User: What surface does this nanobody cover on its target, a TonB C-terminal domain-containing protein from Chryseobacterium?

Target: MKALFLSLFCLISSFCFSQQKEEFRLVKNYYNQHRSMLSTEFKKKFDLESDSFRKASIKVDFTLFMKKMDSIENVSMIAALLKVRNTEDLQSLKSPKSLSEITTEKPFVFEKSADYPGGFNTLRQEVANLFYTDGVYTEAKTVKTDVAFIVEKDGSISNVHAQGNNFTFNRQAEIALYSISEKFSPAIIKGETVRHQLTLPLTLTIED

Starting nanobody: EVQLVESGGGLVQAGGSLRLSCVASGIIGMPLRMAWYRQPPGNERDWVATIEDRFIFFADSVKGRFTVSRDNAKNTLYLQMNSLEPEDTATYYCWDKKFNIWGQGTLVTVSS

Backbone model:
Amino acid sequence: MKALFLSLFCLISSFCFSQQKEEFRLVKNYYNQHRSMLSTEFKKKFDLESDSFRKASIKVDFTLFMKKMDSIENVSMIAALLKVRNTEDLQSLKSPKSLSEITTEKPFVFEKSADYPGGFNTLRQEVANLFYTDGVYTEAKTVKTDVAFIVEKDGSISNVHAQGNNFTFNRQAEIALYSISEKFSPAIIKGETVRHQLTLPLTLTIED
Amino acid sequence: EVQLVESGGGLVQAGGSLRLSCVASGIIGMPLRMAWYRQPPGNERDWVATIEDRFIFFADSVKGRFTVSRDNAKNTLYLQMNSLEPEDTATYYCWDKKFNIWGQGTLVTVSS
């Protein structure tokens, strides 16, 4: 009986860990731990220092180290994006008919569209808050992309592709969308959950 | 302790303008990632804009009408609201991502 309960627990855990966005979550958690440790050490150093010039120097050093850590994290996020892409491409080769099973049915209107907790404004807000803007190279004052993605039957997302003119903005938008914290509620046709492609338009404004 | 204090809310007629301020205190570095949110009466809190350095994302409902700026010497984030509409009526909050801290809010009322 204990072996059966352990097997069920392992199956539940394996299902939770099968999501491809776990690659991005692991990177974020790793660097958040290091940021927390670094913040604690700089706060101790700052609080113990009595000289105003040395306090200012500690602030400058803290800012520099945090910016460097953000840059290193982003390199790891790019690596995670490449890994997720390769995994999705391999899955497409192994299961080429996953979309075709839906398209041979008669035309349908969705009973429910796929939806994010709090709606698309909440989704856009979360993407904006996760976004690594220093990874975007542009001379323009406005950069736009449309990020296409699939909401899977379990509410996870896959096949995230940004379709804008700015290469670096597209990559950062894809990373940010993969890094969201919540699952979607999936689309429903005739009482069945279905895979549904959505598009998230993003606009970055650059102020002087 | 890190604190955010909003100010500049008030009553304004539709088509008018208002400038909100958010002063950050008690931090050892400049807040790099901040946002504006708003909560309409009887509704959930809505995202307005996120700023990191000079890079800004806006919600669709305010794009082109609102701007965001920062004065690092004063540790102050600004929200300039132009062409105000009655649906912009809300309590406006600033938020700091690093510490996950909210201000107390400032009420903006836009009359028709």
């Amino acid at each position: 009986m204990k072996a059966l309960f352990l097997s069920l627990f392992c199956l539940i855990s394996s299902f939770c860990f099968s999501q491809q966005k776990e690659e991005f979550r692991l990177v974020k958690n790793y660097y958040n731990q290091h940021r927390s440790m670094l913040s604690t050490e700089f706060k101790k150093k700052f609080d113990l220092e009595s000289d105003s010039f040395r306090k200012a120097s500690i602030k400058v050093d803290f800012t520099l180290f945090m910016k460097k850590m953000d840059s290193i994290e982003n390199v790891s996020m790019i690596a995670a994006l490449l890994k997720v892409r390769n995994t999705e491409d391999l899955q497409s080769l192994k299961s080429p008919k996953s979309l075709s099973e839906i398209t041979t049915e008669k035309p349908f209107v969705f009973e429910k569209s796929a939806d994010y907790p709090g709606g698309f404004n909440t989704l856009r807000q979360e993407v904006a808050n996760l976004f690594y803007t220093d990874g975007v190279y542009t001379e323009a004052k406005t950069v736009k992309t449309d990020v296409a993605f699939i909401v899977e039957k379990d509410g996870s997302i896959s096949n995230v592709h940004a379709q804008g003119n700015n290469f670096t903005f597209n990559r950062q938008a894809e990373i940010a969308l993969y890094s969201i914290s919540e699952k979607f509620s999936p689309a429903i046709i005739k009482g069945e959950t279905v895979r549904h492609q959505l598009t998230l338009p993003l606009t970055l404004t650059i102020e002087d | 302790e890190v604190q955010l204090v909003e100010s500049g809310g008030g009553l304004v007629q539709a088509g008018g303008s208002l400038r909100l301020s958010c002063v950050a205190s008690g931090i050892i570095g400049m807040p790099l990632r901040m946002a504006w949110y708003r909560q309409p009466p009887g509704n959930e809190r809505d995202w307005v804009a996120t700023i990191e350095d000079r890079f800004i994302f806006f919600a669709d409902s305010v794009k082109g009408r609102f701007t965001v700026s920062r004065d690092n010497a004063k540790n102050t984030l600004y929200l300039q609201m132009n062409s105000l509409e009655p649906e912009d009526t809300a309590t406006y909050y600033c938020w700091d991502k690093k510490f996950n801290i909210w201000g107390q809010g400032t009420l903006v009322t836009v009359s028709s």

Reply: It covers the target's helix carrying R124, Q125, A128 and N129, the following loop and the strand around T205, and reaches another helix at F46. The binder's CDR2 lies along that strand, while its framework residues Y37 and W47 rest against Q125. Numbering is sequential along each chain, with no antibody scheme. All structures and binding effects here are computed, not measured.

User: Is the mutant with F to E at position 58 expected to bind worse?

Reply: Yes, far worse. This CDR2 phenylalanine only grazes the target's R124 and T205, yet with glutamate no reliable complex emerges. Such light contact does not explain the loss; the ring may support the binder's own structure.

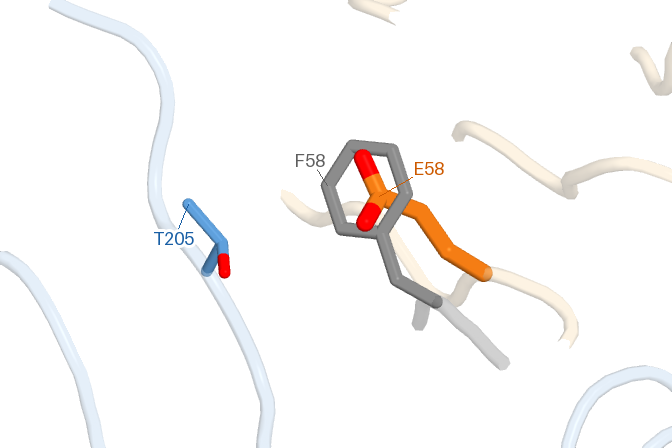
F to E at position 58 near the target's T205, with the old side chain gray, the new one orange and target residues blue. Throughout, dashed lines are the polar contacts of just the one model drawn; the text follows the consensus of the predictions, so the two can differ.

User: Is T to R at position 50 predicted to give a stronger or weaker binder than the running best?

Reply: Much weaker. The CDR2 threonine hydrogen-bonds to the target's N129, whereas the arginine mutant has no dependable placement. A long, charged side chain probably cannot fit against this helix.

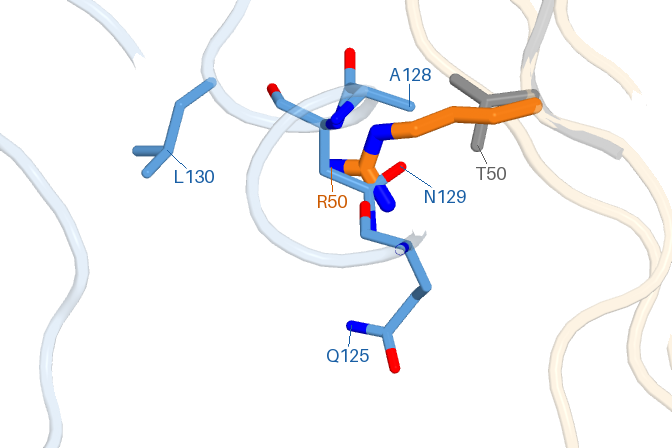
T to R at position 50, laid onto the earlier design's pose, with the target's Q125, A128, N129 and L130.

User: Determine whether K to L at position 98 retains, exceeds or falls short of the running best's predicted binding.

Reply: It exceeds it and becomes the running best. The CDR3 lysine has no lasting contact, while leucine packs against the target's F62. Covering an aromatic ring with a nonpolar side chain plausibly supplies the gain.

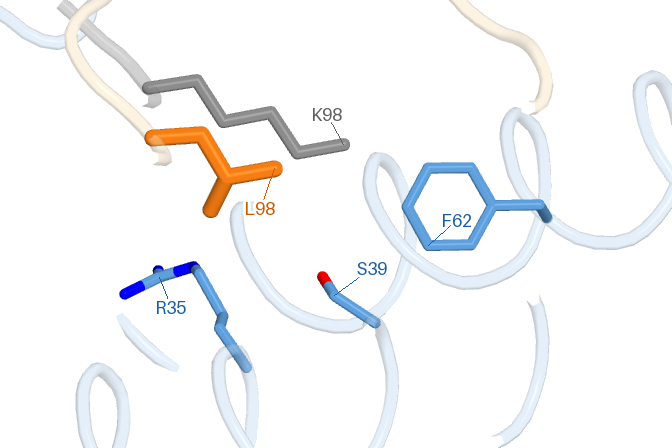
K to L at position 98, with the target's R35, S39 and F62.

User: Do G to E at position 29 and L to H at position 98 together worsen predicted binding?

Reply: Yes, greatly. In CDR1, glycine has no steady contact, while glutamate lies against the target's K59 and hydrogen-bonds to T63. The binder's I28 also gains contact with K59. However, histidine gives up leucine's packing on the target's F62 and merely brushes S39. That loss may matter, but either substitution could be responsible.

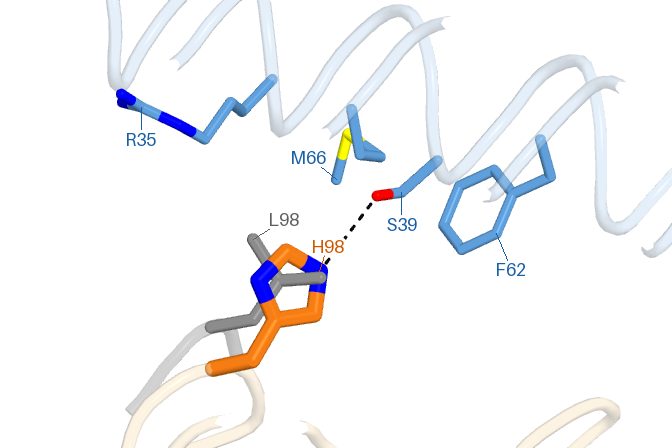
L to H at position 98, with the target's R35, S39, F62 and M66.

User: With E to D at position 52 and I to V at position 56, is modelled binding stronger or weaker?

Reply: Stronger, so both carry forward. Glutamate sits close to the target's like-charged D70; the shorter aspartate avoids that, keeps the hydrogen bond to T133 and adds packing there. Valine preserves isoleucine's backbone pairing with the target's T205 and its packing on E207. Reduced repulsion is a plausible cause, though neither substitution is tested alone.

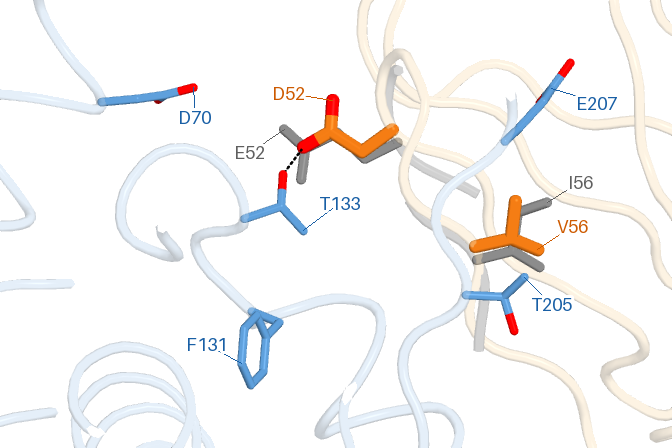
E to D at position 52 and I to V at position 56, with the target's D70, F131, T133, T205 and E207.

User: Does F to V at position 55 retain, exceed or fall short of the running best's predicted binding?

Reply: It falls short. Phenylalanine covers the target's T133, L204 and I206, and valine no longer reaches I206. The binder's F57 also loses the target's F169. Reduced nonpolar packing seems to outweigh a new hydrogen bond from the binder's D46 to the target's N121.

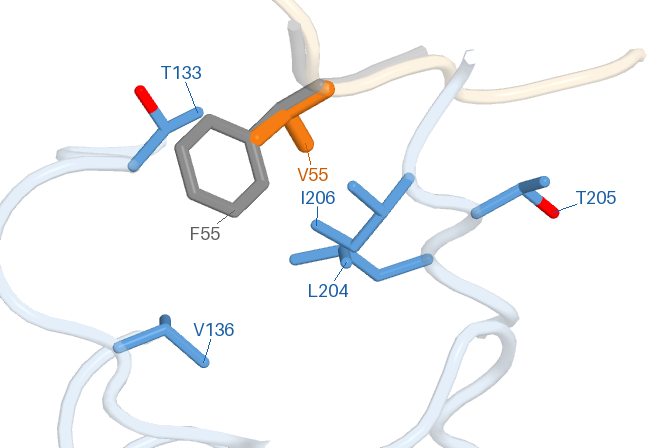
F to V at position 55, with the target's T133, V136, L204, T205 and I206.

User: Is a mutant combining P to N at position 31, R to K at position 33 and F to V at position 55 expected to bind worse?

Reply: No, better, and it becomes the running best. Asparagine hydrogen-bonds to the target's K59, where proline has no steady partner. Lysine trades arginine's hydrogen bonds to the target backbone at A128, N129 and F131 for a salt bridge with D70. Valine again loses I206, and the binder's D46 again gains N121. Since valine alone is unfavorable, the benefit probably comes from one or both CDR1 substitutions.

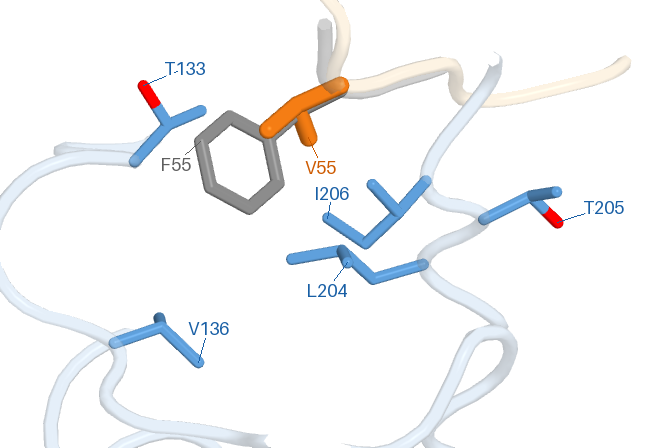
F to V at position 55 in the combined mutant, with the target's T133, V136, L204, T205 and I206.

User: Is L to P at position 32 predicted to strengthen or weaken binding?

Reply: Neither; it is about on par, and the running best stands. Leucine skims the target's K67 and proline skims T63, so this CDR1 position appears to contribute little.

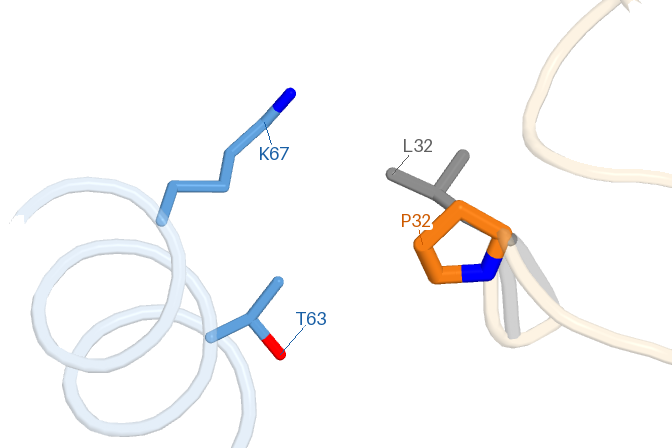
L to P at position 32, with the target's T63 and K67.

User: Take I to Y at position 28, T to R at position 50 and F to I at position 99. Does predicted binding hold, rise or fall?

Reply: It falls sharply, with no trustworthy pose. In the running best, I28 nestles against the target's S52, F53 and A56, with a backbone hydrogen bond to K59. The binder's F99 covers the target's F42, F46 and K59, while T50 lightly touches A128 and N129. Arginine at 50 is already very unfavorable alone, so this says little about the other substitutions.

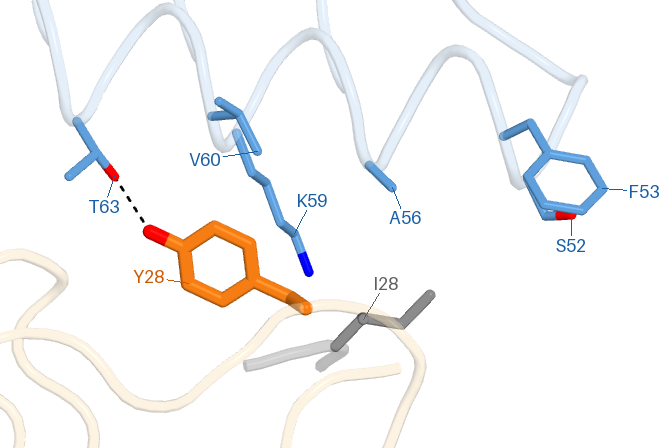
I to Y at position 28, with the target's S52, F53, A56, K59, V60 and T63.

User: Is M to F at position 30 going to worsen predicted binding?

Reply: No, it stays about equal, and methionine is kept. It only brushes the target's K59, and phenylalanine finds no steady partner. The binder's Y37 loses its hydrogen bond to the target's Q125 without evident cost.

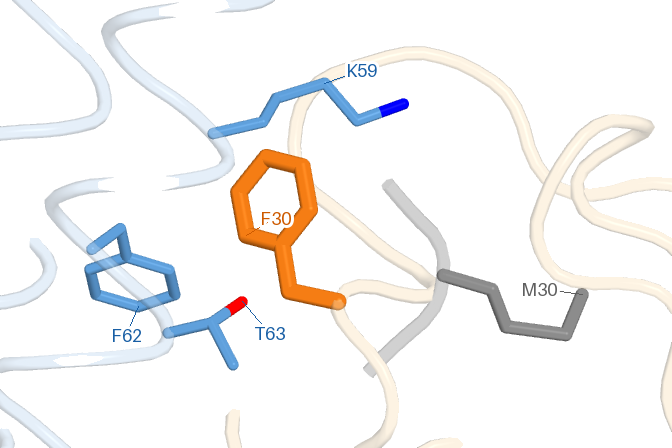
M to F at position 30, with the old binder laid onto the new pose, beside the target's K59, F62 and T63.

User: Does G to Q at position 29 give a stronger or weaker binder in the predictions?

Reply: Much weaker. Both residues make a backbone hydrogen bond to the target's K59, so the contacts offer no explanation. CDR1 may need a backbone shape that glycine adopts easily, which would also fit the earlier mutant with glutamate here.

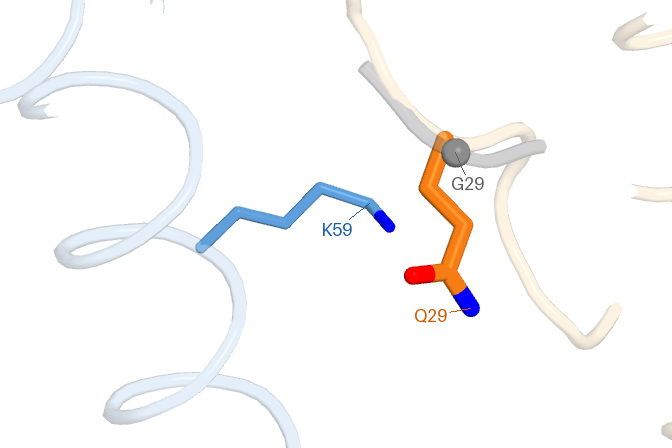
G to Q at position 29, with the target's K59.

User: Determine whether N to D at position 31, D to P at position 52 and F to Y at position 57 together retain, exceed or fall short of the running best's predicted binding.

Reply: They fall far short, leaving no credible complex. In the running best, N31 hydrogen-bonds to the target's K59, D52 does so to T133, and F57 lies against A128, F131, T203 and L204. Proline might distort CDR2, or tyrosine's hydroxyl might suit that largely nonpolar patch poorly, but the effects cannot be separated.

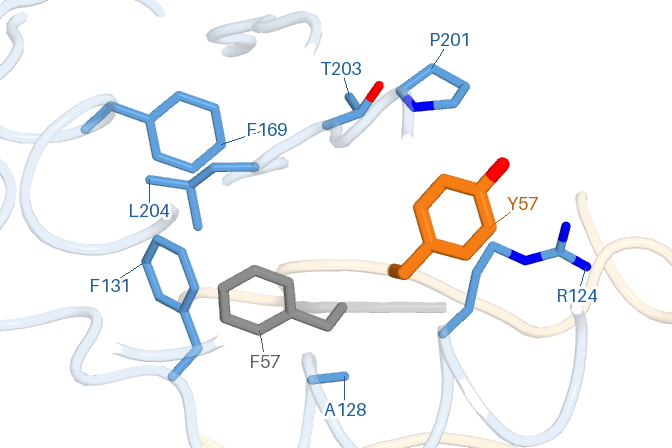
F to Y at position 57, with the target's R124, A128, F131, F169, P201, T203 and L204.

User: With L to W at position 32 and F to L at position 57, is binding expected to worsen?

Reply: Yes, considerably. Tryptophan replaces a glancing contact with the target's K67 by packing on F62 and T63. Leucine at 57 leaves the patch that phenylalanine fills, keeping only a faint touch on T203. That lost packing may be the cause, although the bulky tryptophan could also shift the binder.

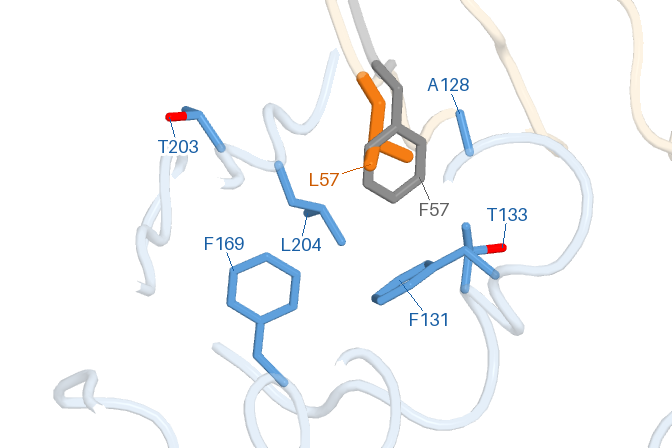
F to L at position 57, with the target's A128, F131, T133, F169, T203 and L204.

User: Are D to F at position 52 and V to A at position 55 together predicted to bind more strongly or more weakly?

Reply: Neither, so the running best stays. Phenylalanine exchanges aspartate's hydrogen bond to the target's T133 for packing on T133 and D134, while alanine still touches T133 and L204, as valine does. The binder's I28 gains packing on F46 and K59, and its V68 a backbone hydrogen bond to E207, but hydrogen bonds to the target's N121 and T203 disappear. These changes may roughly cancel.

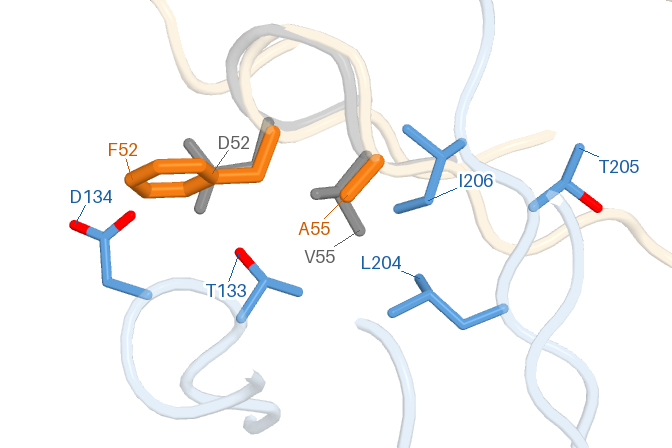
D to F at position 52 and V to A at position 55, with the target's T133, D134, L204, T205 and I206.

User: With N to Y at position 31 and F to I at position 57, does modelled binding hold, rise or fall?

Reply: It holds about level, and neither is adopted. Tyrosine swaps the hydrogen bond to the target's K59 for packing on T63 and a backbone hydrogen bond to K67. Isoleucine keeps A128 and L204 but loses F131 and T203. The binder's V55 gains the target's I206, while its D46 and W47 lose their hydrogen bonds to N121. A ring at 57 thus seems dispensable, at least alongside this tyrosine.

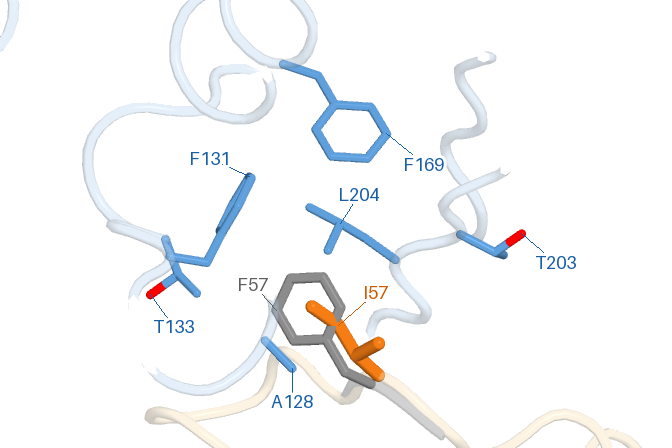
F to I at position 57, with the target's A128, F131, T133, F169, T203 and L204.

User: Which design is best overall, and what does this target want from a binder?

Reply: The best carries N31, K33, D52, V55, V56 and L98. It is predicted to bind far better than the start, with a confidently modelled interface.

Its sequence: EVQLVESGGGLVQAGGSLRLSCVASGIIGMNLKMAWYRQPPGNERDWVATIDDRVVFFADSVKGRFTVSRDNAKNTLYLQMNSLEPEDTATYYCWDKLFNIWGQGTLVTVSS

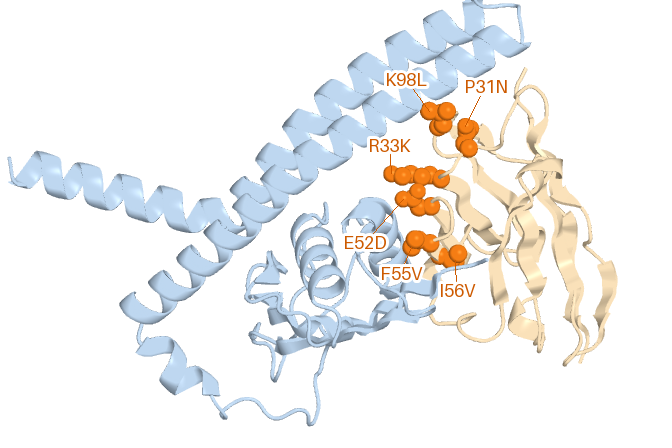
The final complex, with the target pale blue, the binder pale orange and side chains that differ from the start as orange spheres.

The predictions favor nonpolar side chains against the target's helical aromatics: leucine at binder position 98 on F62, supported by F99 on F42 and F46, and I28 on F53. They favor, as part of combined substitutions, a hydrogen-bonding residue at 31 for the target's K59, lysine at 33 for D70, and a residue at 52 that keeps negative charge away from D70.

In CDR2, the backbone at 54 and 56 pairs with the target's E207 and T205, while 55 and 57 suit nonpolar side chains that reach L204. The binder's Y37 and W47 cover the helix around the target's Q125.

Binder positions 30 and 32 allow some variation. The predictions argue against replacing G29, putting arginine at 50 or glutamate at 58, and shrinking F55 without compensating changes elsewhere.